Mutating a nanobody against a bacterial DUF3850 protein

The target was a bacterial DUF3850 domain-containing protein.

Target sequence: MNHELKIWPQYFARVKDGTKTFEIRNNDRGFQMGDTVLLKEYVPTQVGEPGHYTGEYLARKVGYVYRAEGNSVVFSLMPLDWRVNE

Starting nanobody, numbered sequentially along its chain: QVKLEESGGGSVQAGGSLRLSCAASGHSISDQIMGWFRQVPGKEREGVARILSYPTYIWYADSVRDRFTISQDNAKNTVYLQMNSLKLEDTAIYYCTLERPKFGDQDDWTYVWGQGTQVTVSS

Predicted structure:
Amino acid sequence: MNHELKIWPQYFARVKDGTKTFEIRNNDRGFQMGDTVLLKEYVPTQVGEPGHYTGEYLARKVGYVYRAEGNSVVFSLMPLDWRVNE
Amino acid sequence: QVKLEESGGGSVQAGGSLRLSCAASGHSISDQIMGWFRQVPGKEREGVARILSYPTYIWYADSVRDRFTISQDNAKNTVYLQMNSLKLEDTAIYYCTLERPKFGDQDDWTYVWGQGTQVTVSS
């Protein structure tokens, strides 16, 4: 499955440079190992002003998924060419 | 807990300048989106300026562009708003803000607000 996710500029930069190798999300989208995520760099909305995408994005695969209480998940970000069961 | 404390407000004649400061305590602001809002009593708060140090992002409302400058000193954990060429319509309470995702979830966030500092511009 393919997911499109907003990611704030400071976290986008760390995924891009490789220091942030995971995401924490609400599991409202049913993230599973092998899914594709498109991380779209997004300046968040503030009161009275709409947020916006910068036009930058990164594609990754969902690797290991840890399911926490409260419908939260933590998942690792794998390269797009990563293959499940390899 | 992050706490924000504004200072530098006061009264100034139109055309004058003021520099607002916002000292943060409890956590580093170096990777946080910081900003300034203002509110005229009886009206809704409006955004004035936002800054992120890395990657560099700075935004200004059209009404203050080219007159106000936001900046950040990470060593002092402080954000500034330099206000030049002040106008009567700039009279407001100015609030420092920080935008924080709840539990790292970037689809859900909250603001941390300072208590505000009054700026009064007179003719």

Nothing was measured in the laboratory; all structures and effects on binding were computed.

The first mutant was Gln106→Asp + Trp109→Tyr, in the binder's CDR3. Gln106 lay against the target's Ile7, Trp8 and Tyr11 and hydrogen-bonded with Trp8, while Trp109 rested on target Trp8 and Thr45. Predicted affinity was about the same, and the starting design was kept. Asp106 only grazed the target, but Tyr109 kept its packing and added a hydrogen bond to the Thr45 backbone, so loss and gain may have cancelled.

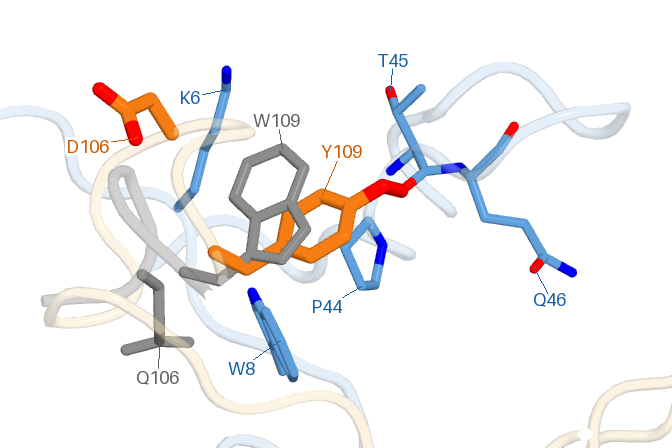
Gln106→Asp + Trp109→Tyr, with the old binder laid onto the new pose, old side chains in gray, new ones in orange and target residues, including Lys6, Trp8 and Thr45, in blue. Each close-up shows one of several predicted models, with close polar atoms joined by dashes; the text counts only contacts that most of the models share.

In Tyr54→His + Asp105→Glu + Trp109→Asp, the original tyrosine brushed a target helix, the aspartate bonded to the backbone of target Asn26, and the tryptophan covered target Trp8 and Thr45. This mutant was predicted to bind worse. It could not be placed reliably on the target, so its contacts were unknown; putting a charge in place of a ring beside Trp8 was one plausible cost.

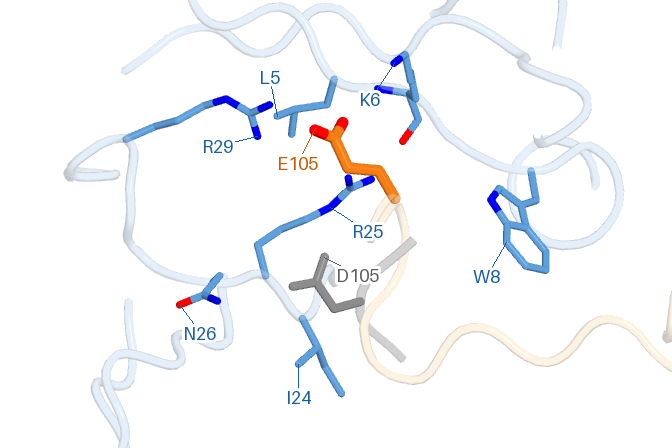
Asp105→Glu, laid onto the earlier design's pose, near target Arg25, Asn26 and Arg29.

Gln106→Met changed only the glutamine that met target Ile7, Trp8 and Tyr11. The prediction hardly moved, and the mutation was not kept. Methionine packed against target Lys6, Trp8 and Tyr11 and preserved the bond from its own backbone to Trp8, suggesting that the glutamine's amide was dispensable.

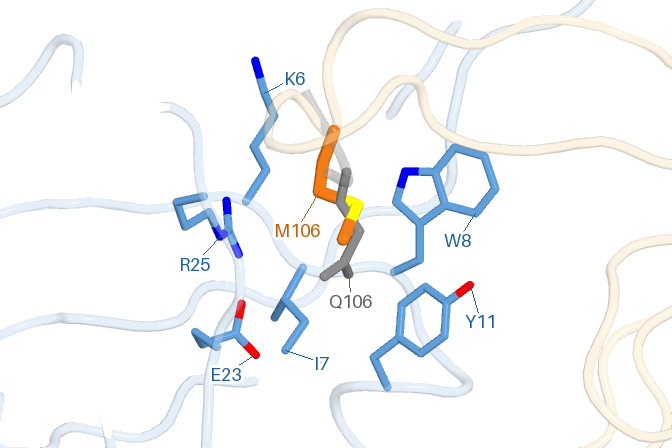
Gln106→Met among target Lys6, Ile7, Trp8 and Tyr11.

Tyr57→Phe + Glu99→Gln altered a CDR2 ring that touched target Val43 and His52 and a CDR3 acid that lay against target Trp8. Predicted affinity was far higher, making this the best design so far. Phe57 retained only the Val43 contact, while Gln99 stayed on Trp8 and gained a hydrogen bond to the backbone of target Thr45. An amide is cheaper to bury than a carboxylate and can donate to a backbone carbonyl. That could explain the gain, although neither mutation was tried alone.

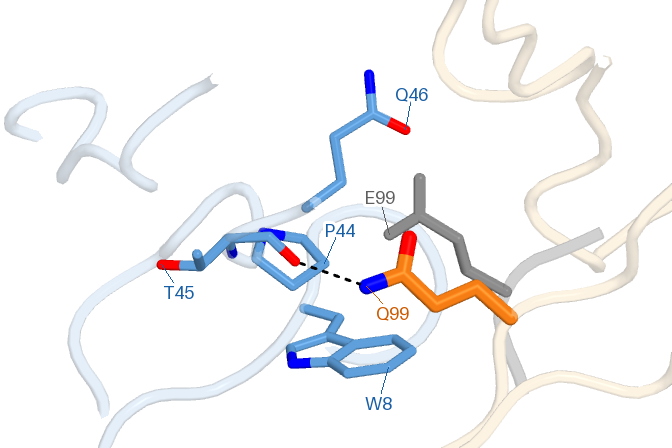
Glu99→Gln beside target Trp8, Pro44, Thr45 and Gln46.

On this new background, Arg50→Lys + Asp107→Val replaced two charged residues. Arg50, in CDR2, bonded to the backbone of target Pro44 and leaned on Gln46, and Asp107, in CDR3, now formed a salt bridge with target Lys6. The pair was predicted to bind far worse. No dependable structure emerged, but valine cannot form a salt bridge, and lysine may have missed the arginine's hydrogen bond.

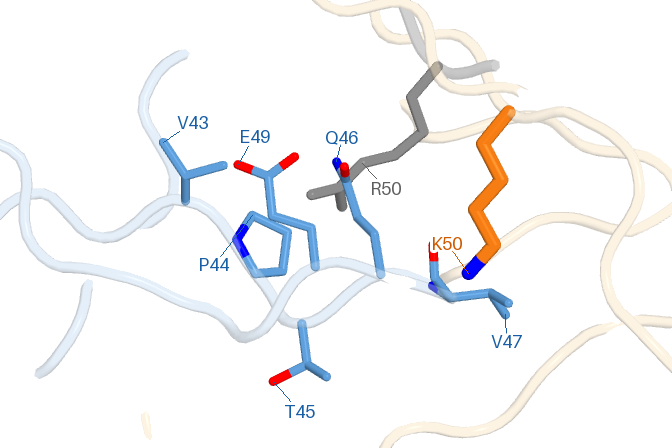
Arg50→Lys near target Pro44, Gln46 and Val47.

Asp31→Phe + Tyr54→Lys + Pro55→Phe changed residues facing the target's helix from Pro9 to Arg14. The backbone of Asp31, in CDR1, bonded to Gln10; in CDR2, Tyr54 skimmed the helix and Pro55 sat on Pro9. Predicted affinity was much lower, and the binding geometry was uncertain. The new rings may have crowded the helix, or the lysine may have been repelled by Arg14.

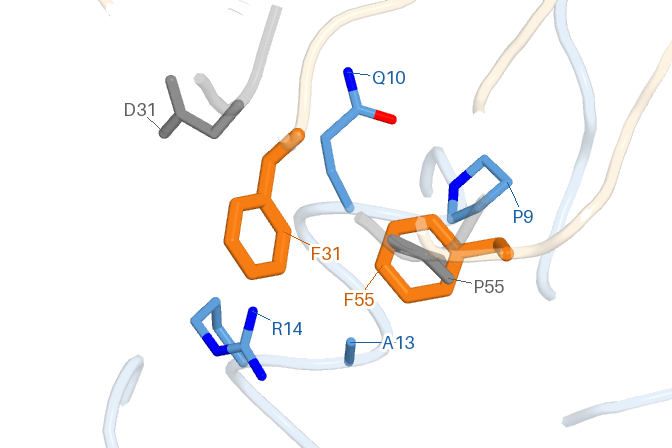
Asp31→Phe + Pro55→Phe beside target Pro9, Gln10, Ala13 and Arg14.

Arg50→Asn shortened the side chain that reached target Gln46 and the Pro44 backbone. The mutant was predicted to bind better and became the best design so far. Asn50 still touched Gln46 but bonded to the backbone of target Val47 instead. Nearby, the binder's Tyr54, Phe57 and Trp59 gained contacts with target Arg14, Pro9 and Val43, respectively, while Leu52 left Pro9. The compact amide probably let CDR2 settle more snugly.

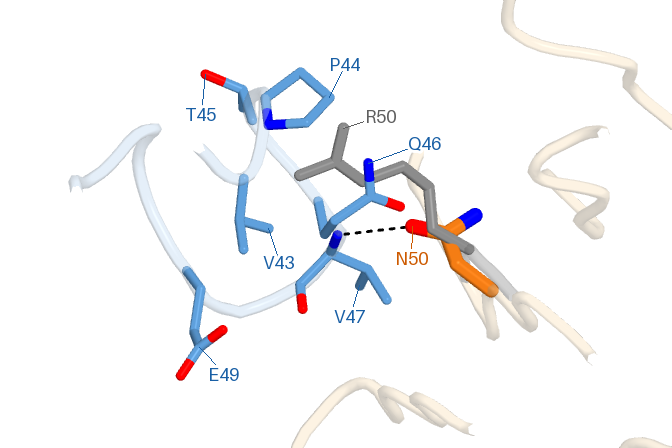
Arg50→Asn with target Pro44, Gln46 and Val47.

Gly104→Leu added a side chain where CDR3 made only glancing contact with target Ile24, Arg25 and Asn26. Predicted affinity was essentially unchanged, so glycine stayed. The leucine packed against target Ile24, Arg25 and Ser72, but binder Trp109 lost touch with target Pro44, perhaps offsetting the benefit.

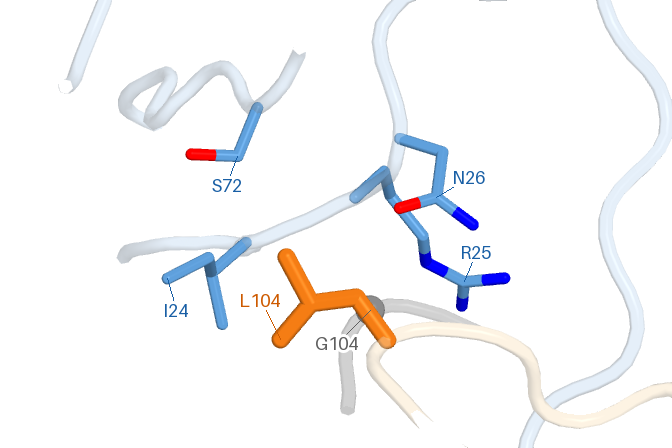
Gly104→Leu near target Ile24, Arg25, Asn26 and Ser72.

Gly104→Phe put a ring at the same lightly engaged position. This mutant was predicted to bind about as well as the best design so far and was set aside. Its contacts changed just as they had with leucine, suggesting that this patch had no particular preference for an aromatic group.

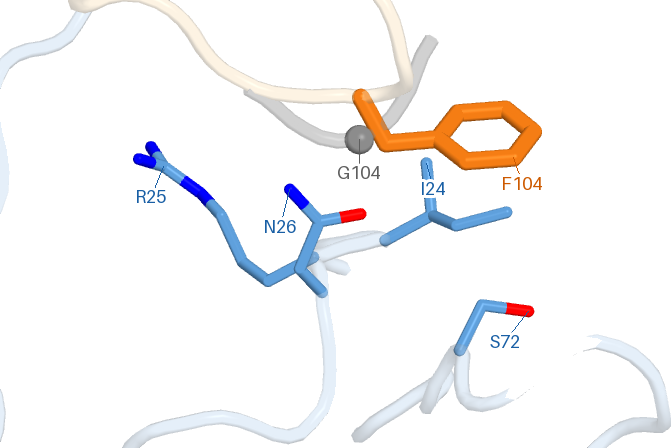
Gly104→Phe near target Ile24, Arg25, Asn26 and Ser72.

Gly104→Phe + Tyr111→Leu combined that mutation with one at a CDR3 tyrosine that by now scarcely reached target Thr45. Again predicted affinity held level, and neither mutation was kept. Phe104 found the same partners and Leu111 made no lasting contact, so the tyrosine had apparently been contributing little.

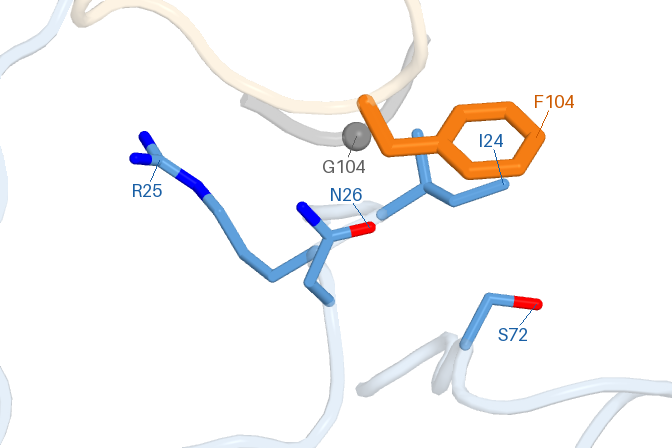
Gly104→Phe in the double mutant, with target Ile24, Arg25 and Ser72.

In Tyr54→His + Pro55→Gly + Pro101→Arg, the outgoing tyrosine touched target Arg14, Pro55 touched target Pro9 and Ala13, and Pro101, in CDR3, lay on target Trp8 and Tyr11. Predicted affinity fell steeply, with no trustworthy pose to show why. Glycine may have loosened CDR2, and a long, charged arginine may have fitted poorly against the aromatic pair.

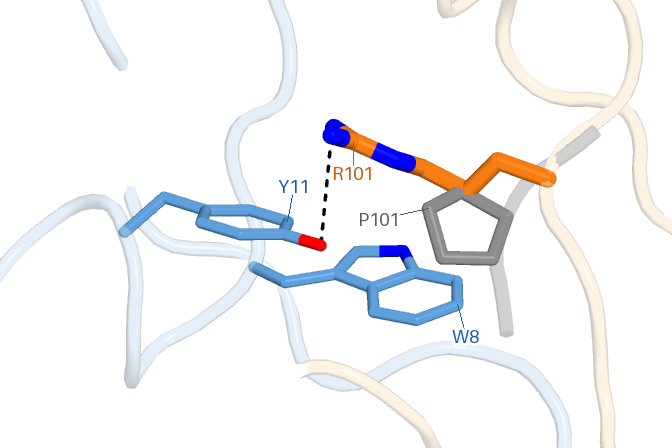
Pro101→Arg beside target Trp8 and Tyr11.

Phe103→Gly + Gln106→Met + Trp109→Tyr lay wholly within CDR3. Phe103 had touched target Ile24, Gln106 target Ile7, Trp8 and Tyr11, and Trp109 target Trp8, Pro44 and Thr45. With a higher predicted affinity, this became the best design so far. Gly103 had no stable partner, Met106 spread over target Lys6, Trp8, Tyr11 and Arg25, and Tyr109 held Trp8 and Thr45. Binder Asp105 gained a hydrogen bond to target Asn27 and a salt bridge to Arg29, while Asp107 lost its bridge to Lys6. Since Gln106→Met alone had been neutral earlier, the gain may have come from a joint rearrangement of the loop, eased by the flexible glycine.

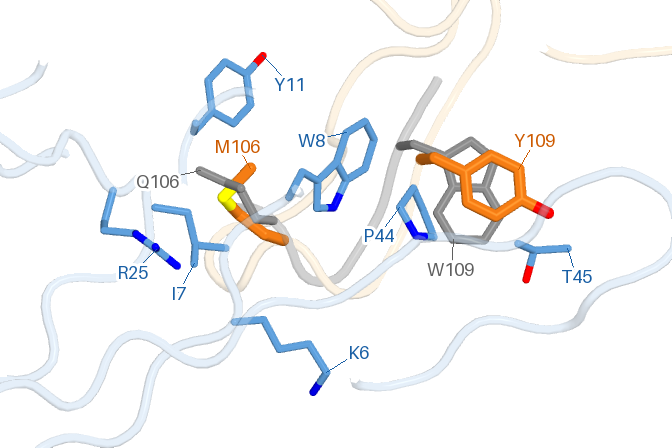
Gln106→Met + Trp109→Tyr among target Lys6, Trp8, Tyr11, Arg25 and Thr45.

Asn50→Arg restored the starting residue where asparagine met target Gln46 and the Val47 backbone. The reversion was predicted to bind worse. Arginine recovered its bond to the backbone of target Pro44, but binder Phe57, Trp59 and Gln99 lost their packing on target Pro9, Val43 and Pro44, respectively. This supported the idea that the long side chain kept its neighbors from seating well.

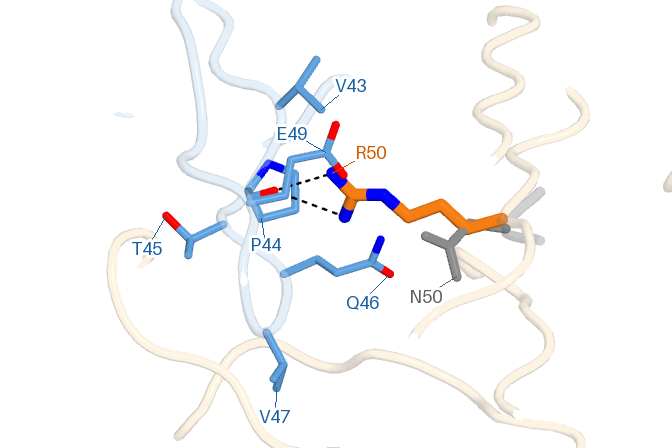
Asn50→Arg with target Val43, Pro44, Gln46 and Val47.

Asp105→Asn removed the charge from the residue paired with target Asn27 and Arg29. There was no appreciable change in predicted affinity, and aspartate was retained. Asn105 merely brushed target Asn26, but the backbone of binder Gly104 bonded to that residue and Asp107 regained its bridge to target Lys6. These polar contacts seemed able to substitute for one another.

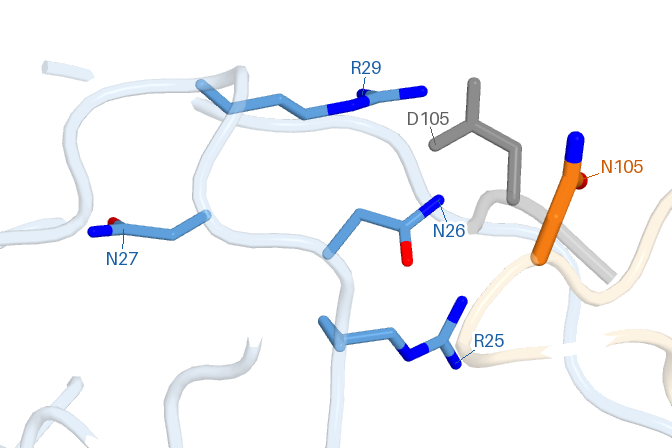
Asp105→Asn near target Arg25, Asn26, Asn27 and Arg29.

Tyr109→Phe took the hydroxyl off the ring lying on target Trp8 and Thr45. The mutant was predicted to bind about equally well, and tyrosine stayed. Phenylalanine made the same contacts, implying that the ring did the work.

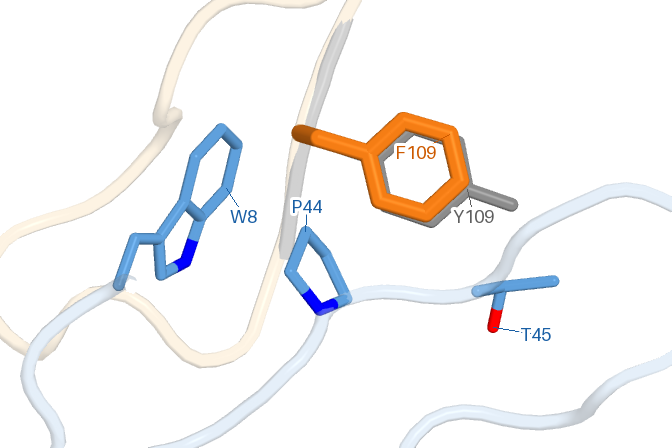
Tyr109→Phe beside target Trp8, Pro44 and Thr45.

Gln99→Leu replaced a residue that packed against target Trp8 and Pro44 and hydrogen-bonded to Gln46 and the Thr45 backbone. Predicted affinity was lower. Leucine kept the packing but made neither bond, and binder Trp59 also lost its hold on target Glu49. Filling the space was apparently not enough: the site seemed to favor a neutral hydrogen-bond donor, which neither leucine nor the original glutamate supplied.

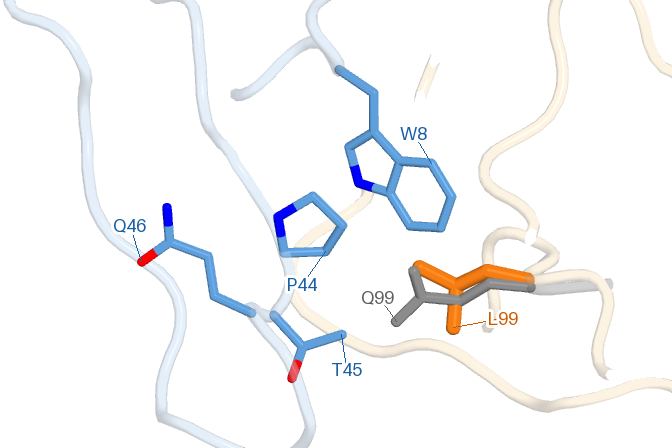
Gln99→Leu among target Trp8, Pro44, Thr45 and Gln46.

Pro101→Thr + Gly104→Lys + Tyr111→Phe changed a proline resting on target Trp8, a glycine loosely adjoining target Arg25 to Asn27, and a tyrosine just reaching target Thr45. The combination was predicted to bind worse. Thr101 stayed on Trp8, Phe111 had no persistent contact, and Lys104 lay along target Ile24 and Arg25 and bonded to Ser72. Binder Asp105, however, lost its bridge to target Arg29 and approached the like-charged Asp28. That shift or the loss of proline's rigidity may have contributed, but the effects could not be separated.

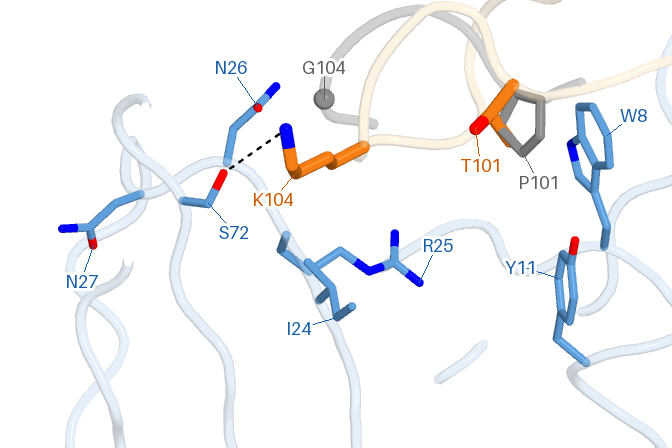
Pro101→Thr + Gly104→Lys with target Trp8, Tyr11, Ile24, Arg25 and Ser72.

Ile33→Pro altered the CDR1 residue spanning target Trp8 and Pro44. The result was a lower predicted affinity. Proline kept the Trp8 contact but not that with Pro44, probably because of its shorter reach, and it may also have strained the binder's backbone.

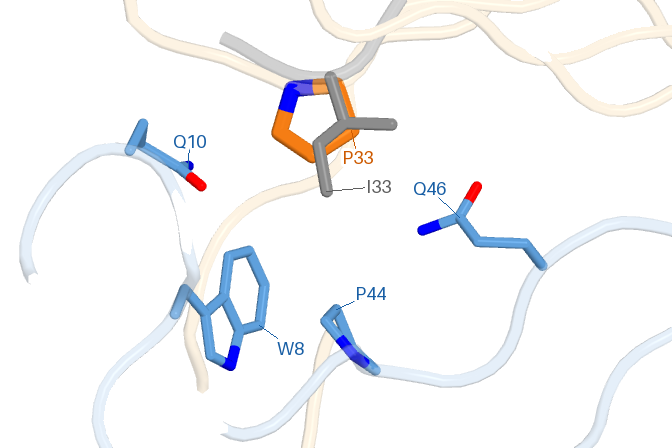
Ile33→Pro near target Trp8, Gln10, Pro44 and Gln46.

Gly104→Leu was tried again, now beside Gly103, where the glycine lightly touched target Arg25, Asn26 and Asn27. Predicted affinity remained about the same, and the mutation was not adopted. Leucine packed against target Ile24, Arg25 and Asn26, while binder Asp105 again left target Arg29 and neared Asp28. Either the added packing compensated for that shift, or the shift cost little.

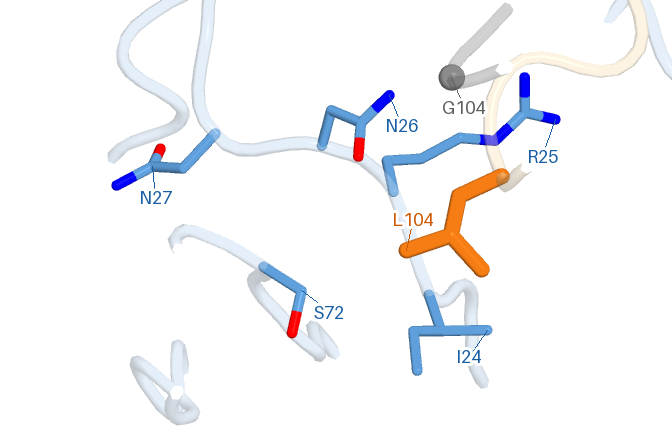
Gly104→Leu beside target Ile24, Arg25, Asn26 and Asn27.

The best design overall carried Arg50→Asn + Tyr57→Phe + Glu99→Gln + Phe103→Gly + Gln106→Met + Trp109→Tyr. It was predicted to bind far better than the starting nanobody, and its interface was modelled with confidence.

Final sequence: QVKLEESGGGSVQAGGSLRLSCAASGHSISDQIMGWFRQVPGKEREGVANILSYPTFIWYADSVRDRFTISQDNAKNTVYLQMNSLKLEDTAIYYCTLQRPKGGDMDDYTYVWGQGTQVTVSS

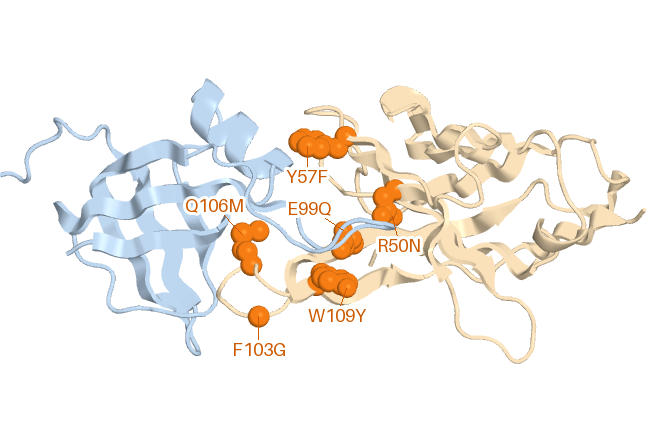
The final complex, with the target in pale blue, the binder in pale orange and side chains that differ from the start as orange spheres.

The predictions favored a binder that surrounded target Trp8 with uncharged side chains, here Ile33, Gln99, Pro101, Met106 and Tyr109, and offered neutral amides to the target loop from Pro44 to Val47. Single mutations gave the clearest preferences: asparagine over arginine at binder position 50, glutamine over leucine at 99, and isoleucine over proline at 33. Tyrosine and phenylalanine served alike at 109, as did glutamine and methionine at 106. In CDR2, Leu52, Tyr54, Pro55 and Phe57 covered the target's helix, and Trp59 met target Val43, Gln46 and Glu49.

The predictions gave no reward for hydrophobic bulk at binder position 104 and did not require a charge at 105 or a ring at 111. They disfavored mutants that replaced Tyr54 or Pro55, took proline from 101, put an acid at 109, or combined valine at 107 with lysine at 50, although those warnings rested on mutations made only in combination.